The target is the twitching motility protein PilG.

Target sequence: MRLQRICLVDDARAMQTLANRVLVQQLGKELVVASNGFEALDVINTTEPDACFIDVDMPELNGLQLVSIIRANPKFEKMPIAMLSSAASIFDHQKGLIAGADRYLTKPFSKDSIEAALKEMEAMYE

Starting nanobody, numbered sequentially along the chain: EVQLLESGGGLVQAGDSLRLSCAASGRTSSILTMGWFRQAPGKEREFVAAIILIGGSTYYADSVKGRFTISRDNAKNTVYLQMNSLKPEDTAIYYCAATNIYSSSGLDLEEDFYYWGQGTQVTVSS

Computed backbone of the complex, before any changes:
Amino acid sequence: MRLQRICLVDDARAMQTLANRVLVQQLGKELVVASNGFEALDVINTTEPDACFIDVDMPELNGLQLVSIIRANPKFEKMPIAMLSSAASIFDHQKGLIAGADRYLTKPFSKDSIEAALKEMEAMYE
Amino acid sequence: EVQLLESGGGLVQAGDSLRLSCAASGRTSSILTMGWFRQAPGKEREFVAAIILIGGSTYYADSVKGRFTISRDNAKNTVYLQMNSLKPEDTAIYYCAATNIYSSSGLDLEEDFYYWGQGTQVTVSS
């Protein structure tokens, strides 16, 4: 299944700009953006994205907590989720997988790393 | 790509009303907020009003509260700015703007908006 609507949850303007350039302008995807975990819940429930890129380190409701809440909804049980991290700690990756994320991307991101993650997530749908 | 086309500008007298329209076309399904900015001669572009397409909440700059109303056409990707009780200081180029960023508290910064129209001139004479 090809993913059409992607949700980014990240408050960094550089990441939001990069995602618009790569996902929308270069890959022709639809992109919806939230800057924190609570707003992300509104976006995800209303727009029902096909996949999410979620920043790990957010104030108030962090990315791991957000993933756990998303996975509690059966509608999003199989929705691909990639975590965005500034550190490649083995323990952080394990916590993300336990919370229900499918993959990690280490910052700084590139067009190539976003494309590779997107193709992997598309393969999860068969 | 998203394209925004403003219409409805013109020359009016102080106290008159004017309605601006902004039609969005192209890949509009991920637009989550639409709004208006304006730029008076010799000044920086400033926020006027916005409508969050999820839920329909509206936000206004203090200088236009009570005089301007932003609204949307649910059947079309079009927003309107009804401008009542116009003053000479409302004279500006009015720009339609759109973004795929969601915020429950509203977006009023130029850099939050990724898509822009070419602008329409509103001139209010004494």

All structures and outcomes here are computed predictions of binding, not measurements.

Round 1. If D112->W in CDR3 were the only difference from the starting nanobody, would binding remain the same?

Prediction: No, it falls sharply. Binder D112 forms a salt bridge with R13, in a target helix. Tryptophan has no charge to offer the arginine and lies against target Q16 instead. The pose shifts, and although new contacts appear elsewhere, CDR1 loses its hydrogen bonds to target G28 and E30. The charge pair probably helps hold the nanobody in place. The starting design remains the current lead.

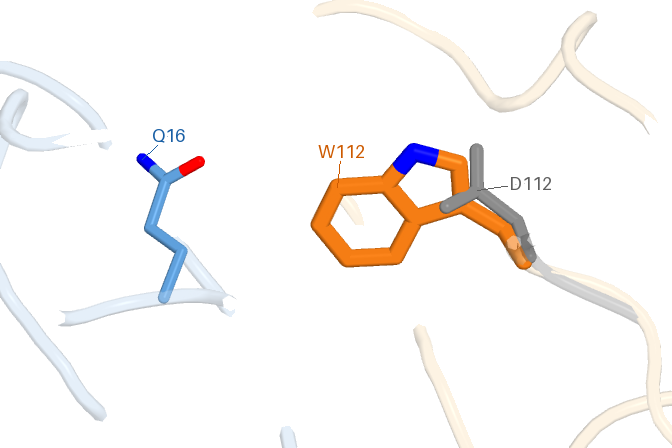
D112->W near target Q16, with the old binder laid onto the new pose, the old side chain gray, the new one orange and target residues blue. Dashes in these pictures mark polar contacts in a single prediction; only those that persist from model to model count as bonds in the text.

Round 2. How should I101->F/Y102->I/E111->P/F113->D, all in CDR3, rank against the current lead?

Prediction: Far below it, with no reliable placement on the target. In the lead, binder I101 rests on target V33, Y102 spans E39, D42 and V43, and E111 lies against R13, while F113 has no steady contact. Isoleucine cannot reproduce the tyrosine's hydrogen bond to D42, and proline restricts the backbone, but no single change can be blamed.

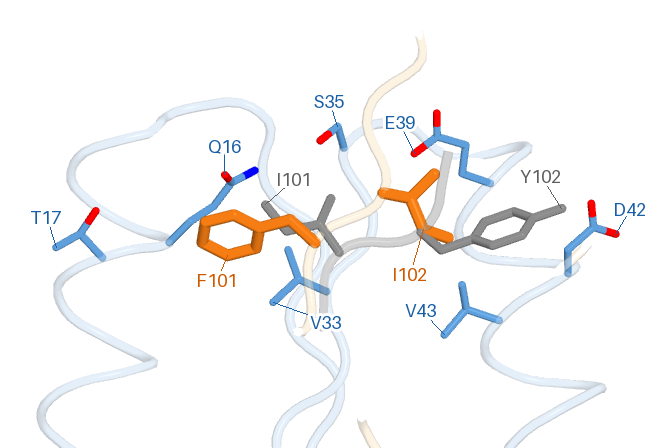
I101->F and Y102->I near target V33, E39, D42 and V43.

Round 3. Would N100->K in CDR3 make the binder better?

Prediction: Probably not; it looks far worse, and no dependable pose emerges. Binder N100 hydrogen-bonds to target N20 and the backbone of L31, while its own backbone pairs with V33 on a target strand. A short amide suits this close fit. Lysine may fail because it brings a long, charged chain beside the hydrophobic L31 and V33.

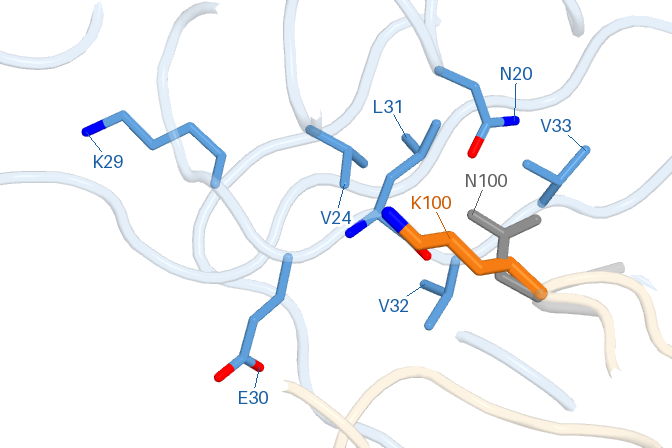
N100->K laid onto the earlier design's pose, near target N20, L31 and V33.

Round 4. After S103->N in CDR3, does binding go down?

Prediction: No, it goes up. Serine only grazes target E39, and asparagine brushes both E39 and S35. A slightly longer polar group seems compatible with this polar edge, though such faint contacts do not really explain the gain. This variant becomes the current lead.

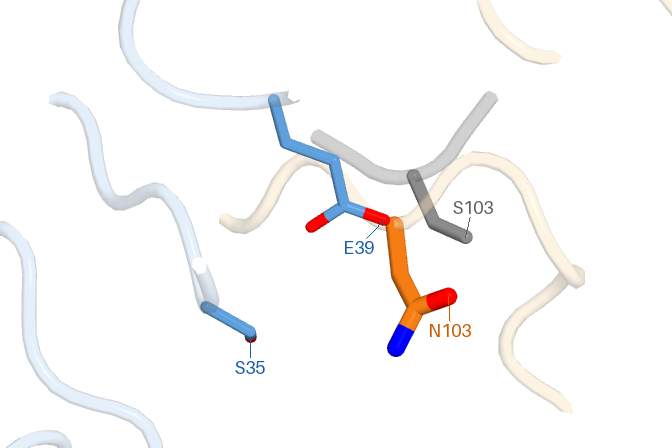
S103->N beside target S35 and E39.

Round 5. If R27->Q/N100->F were all that differed from the current lead, would binding stay the same?

Prediction: No, it decreases. In CDR1, R27 makes a salt bridge with target E30 and a hydrogen bond to the G28 backbone, and glutamine keeps neither. Binder F100 preserves the backbone pairing with target V33 and fits against N20, L31 and V33, but lacks asparagine's side-chain hydrogen bonds. Binder Y114 gains a hydrogen bond to target T17. Either change could account for the decline, and neither is kept.

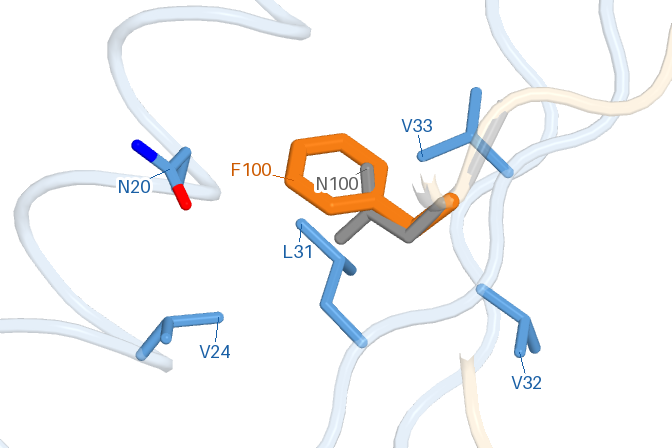
N100->F among target N20, L31 and V33.

Round 6. Where should L32->Q in CDR1 rank against the current lead?

Prediction: Below it. Binder L32 covers a hydrophobic patch formed by target V32 and V43. The more polar glutamine only skims these valines and T47, and binder S104 loses its close fit against target E39. Poorer coverage of the patch is the likely cost.

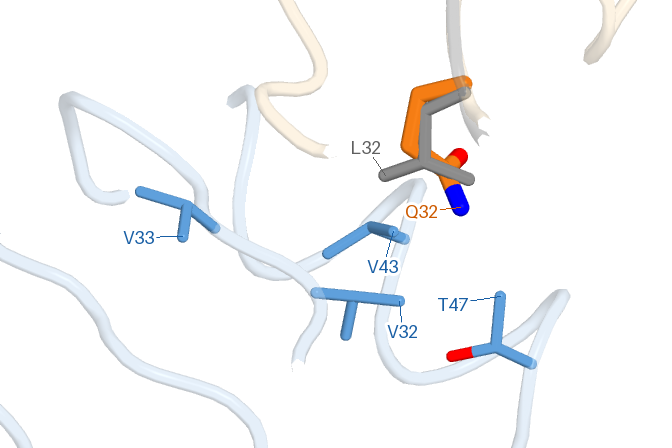
L32->Q near target V32, V43 and T47.

Round 7. Would Y102->L in CDR3 improve the binder?

Prediction: Probably not; it looks unchanged. Leucine gives up the contact and hydrogen bond with target D42, but still lies against E39 and V43, keeps the backbone pairing with V33 and adds one with S35. Binder N103 settles against target S35 as S104 loosens from E39. Gains and losses appear to cancel, and the lead keeps its tyrosine.

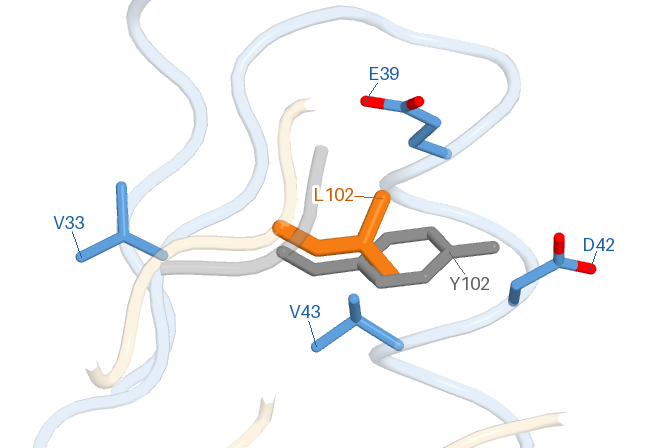
Y102->L near target V33, E39, D42 and V43.

Round 8. With S29->W/L32->Q in CDR1, does binding go down?

Prediction: No, it rises. Binder S29 hydrogen-bonds to target R5 and E30. Tryptophan trades those bonds for broad contact with R5, E30, L31, V32, T47 and P49, plus a hydrogen bond to the T47 backbone. Binder Q32 touches target V32 but loses V43. Since L32->Q alone weakens this same lead, the credit goes to tryptophan, whose large ring presumably covers surface that serine cannot reach. Both changes enter the current lead.

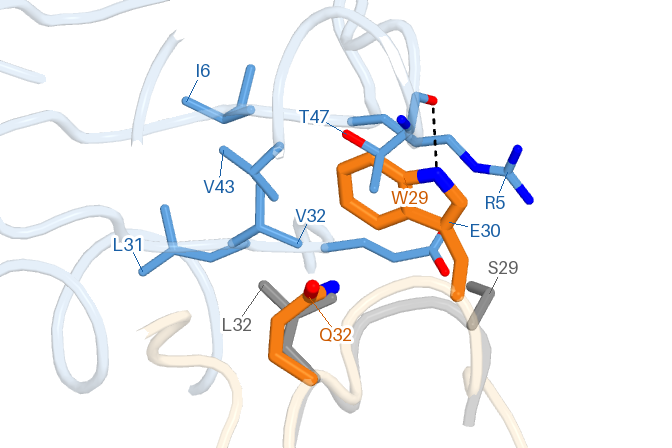
S29->W and L32->Q near target R5, E30, V32 and T47.

Round 9. If S30->T/Y114->F were the only difference from the current lead, would binding hold steady?

Prediction: No, it drops steeply. In CDR1, S30 lightly touches target L31 and V32, whereas threonine presses against E30. In CDR3, either ring at 114 rests on target N20. The branched threonine might disturb the loop next to W29, but the contacts do not explain so large a loss. The pair is dropped.

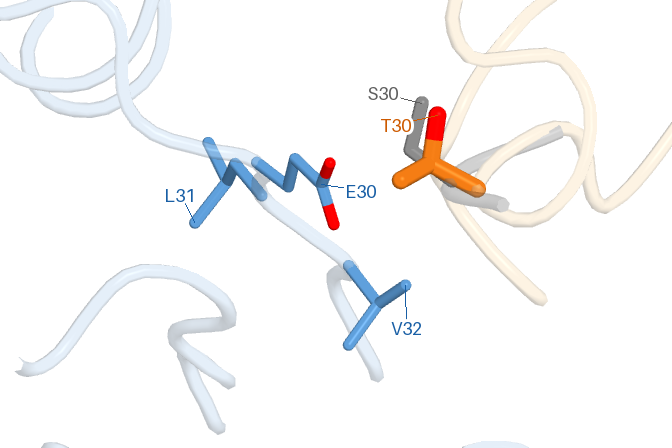
S30->T near target E30, L31 and V32.

Round 10. How should Q32->I/N103->S/Y114->F/Y115->Q rank against the current lead?

Prediction: Above it. Isoleucine returns a hydrophobic side chain to CDR1, facing target V32. In CDR3, the restored S103 still just grazes target E39, F114 keeps the contact with N20, and Q115 loses tyrosine's faint touch on N20 and V24. Binder E111 also comes away from target R13. The better match to V32 is a plausible reason, but no change is isolated. All four pass into the current lead.

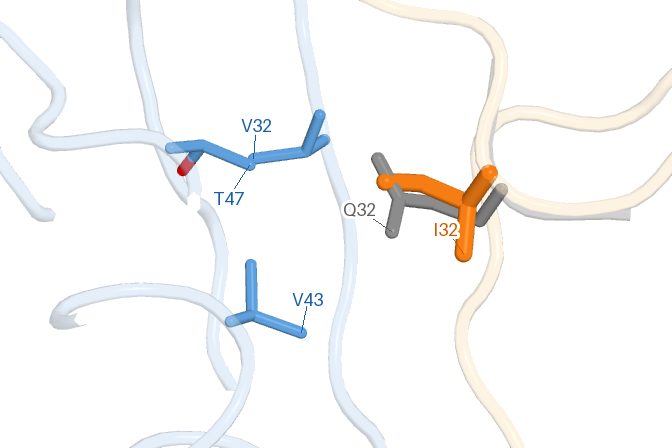
Q32->I near target V32, V43 and T47.

Round 11. Would Y102->L/S104->N in CDR3 make the binder better?

Prediction: Probably not; it looks much worse and finds no trustworthy pose. In the lead, S104 hydrogen-bonds to target E39 through both backbone and side chain, an arrangement the larger asparagine may not fit. Leucine at 102 is tolerated in round 7, which casts suspicion on N104. That is a different background, however, and the changes may be harmful only together.

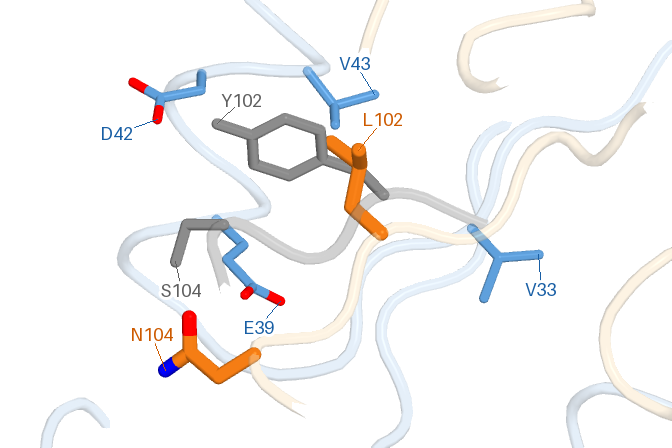
Y102->L and S104->N laid onto the earlier design's pose, near target E39, D42 and V43.

Round 12. Does binding go down after F114->W in CDR3?

Prediction: No, it stays about level. Tryptophan keeps the contact with target N20 and extends to T17 on the same helix. There seems to be room for a larger ring but little reward for it, so F114 stays.

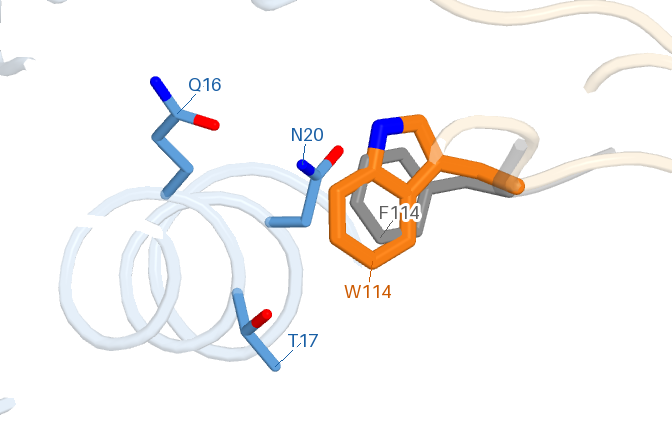
F114->W beside target Q16, T17 and N20.

Round 13. If only W29->Y/N100->S/Y102->R/S104->N set a variant apart from the current lead, would binding be the same?

Prediction: No, it falls a long way, and the placement becomes uncertain. Tyrosine offers a smaller ring to the target surface around V32, T47 and P49, and serine may be too short to link N20 with L31. Arginine could complement target E39 and D42 but suits V43 poorly, and N104 again replaces the serine that holds E39. Their separate effects cannot be told apart.

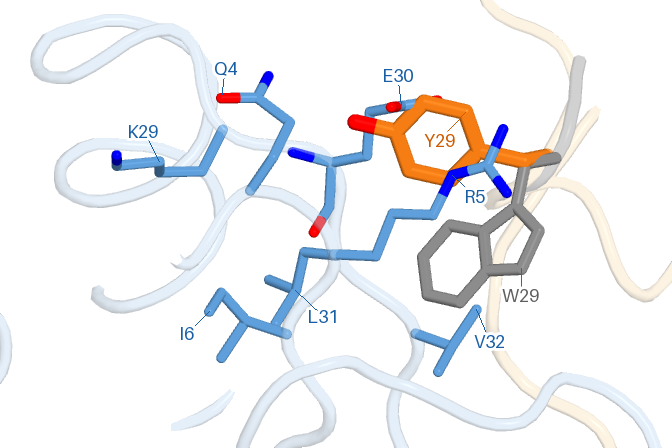
W29->Y laid onto the earlier design's pose, near target R5, E30, L31 and V32.

Round 14. How should F114->Y in CDR3 rank against the current lead?

Prediction: Roughly level with it. Both rings lie against target N20, and the hydroxyl adds no new contact. This suggests that S30->T drives the loss in round 9, although the background differs. The lead is unchanged.

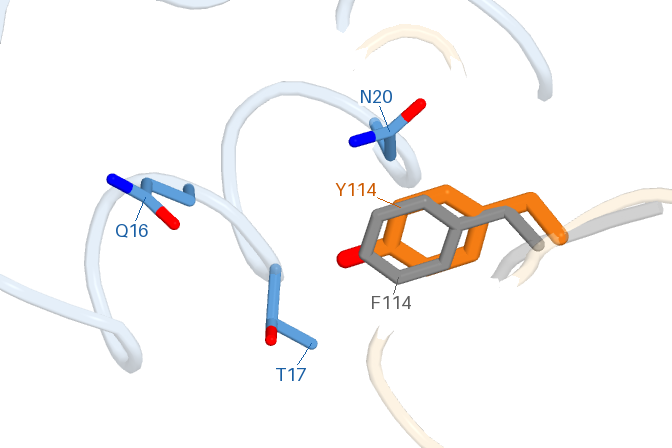
F114->Y beside target Q16, T17 and N20.

Round 15. Would W29->S/I54->H/S104->R/F114->T improve the binder?

Prediction: Probably not; it looks far worse, with no convincing pose. Serine removes the broad ring contact in CDR1, and histidine puts a polar ring where I54 in CDR2 meets target V43 and T46. In CDR3, arginine is far bulkier than the serine at target E39, despite its complementary charge, and threonine removes the ring over N20. Any of these may contribute.

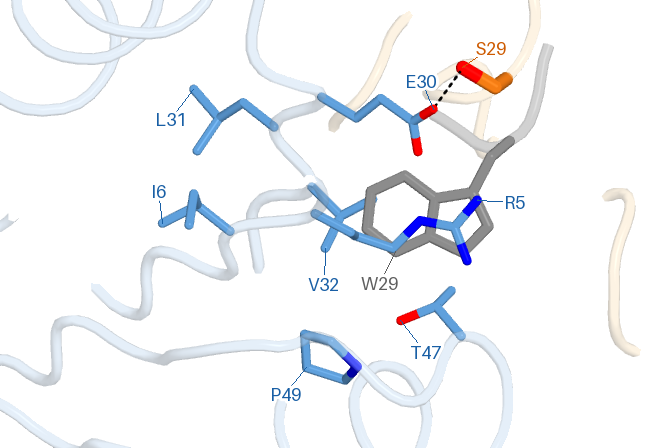
W29->S near target R5, E30, V32, T47 and P49.

The best design is the lead from round 10, predicted to bind far better than the starting nanobody and with a confidently modelled interface. Its net changes are S29->W/L32->I/Y114->F/Y115->Q.

Final sequence: EVQLLESGGGLVQAGDSLRLSCAASGRTWSIITMGWFRQAPGKEREFVAAIILIGGSTYYADSVKGRFTISRDNAKNTVYLQMNSLKPEDTAIYYCAATNIYSSSGLDLEEDFFQWGQGTQVTVSS

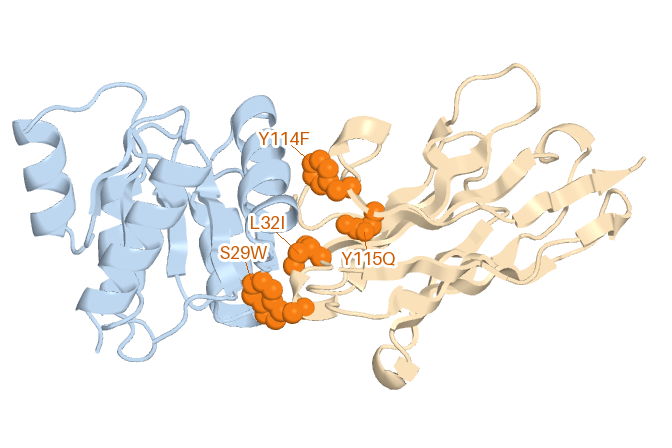
The whole final complex, with the target pale blue, the binder pale orange and side chains that differ from the start as orange spheres.

The predictions favor a binder whose CDR3 pairs backbone to backbone with the target strand at V33, through positions 100 and 102. They favor asparagine at 100, linking target N20 and L31, and tyrosine at 102, though leucine can serve there in at least one background. An acidic residue at 112 suits target R13, and serine at 104 suits E39. Position 114 accepts phenylalanine, tyrosine or tryptophan over target N20.

In CDR1, they favor tryptophan at 29, spread across the target surface from R5 to P49, and an aliphatic residue at 32 facing V32. The best design also retains R27 by target G28 and E30, I54 against V43 and T46, and I101 on V33, though none is tested alone.

The clearest things to avoid are lysine at 100, tryptophan in place of D112 and glutamine in place of L32. Threonine at 30 and larger side chains at 104 also look unfavorable, but that evidence comes only from combined changes.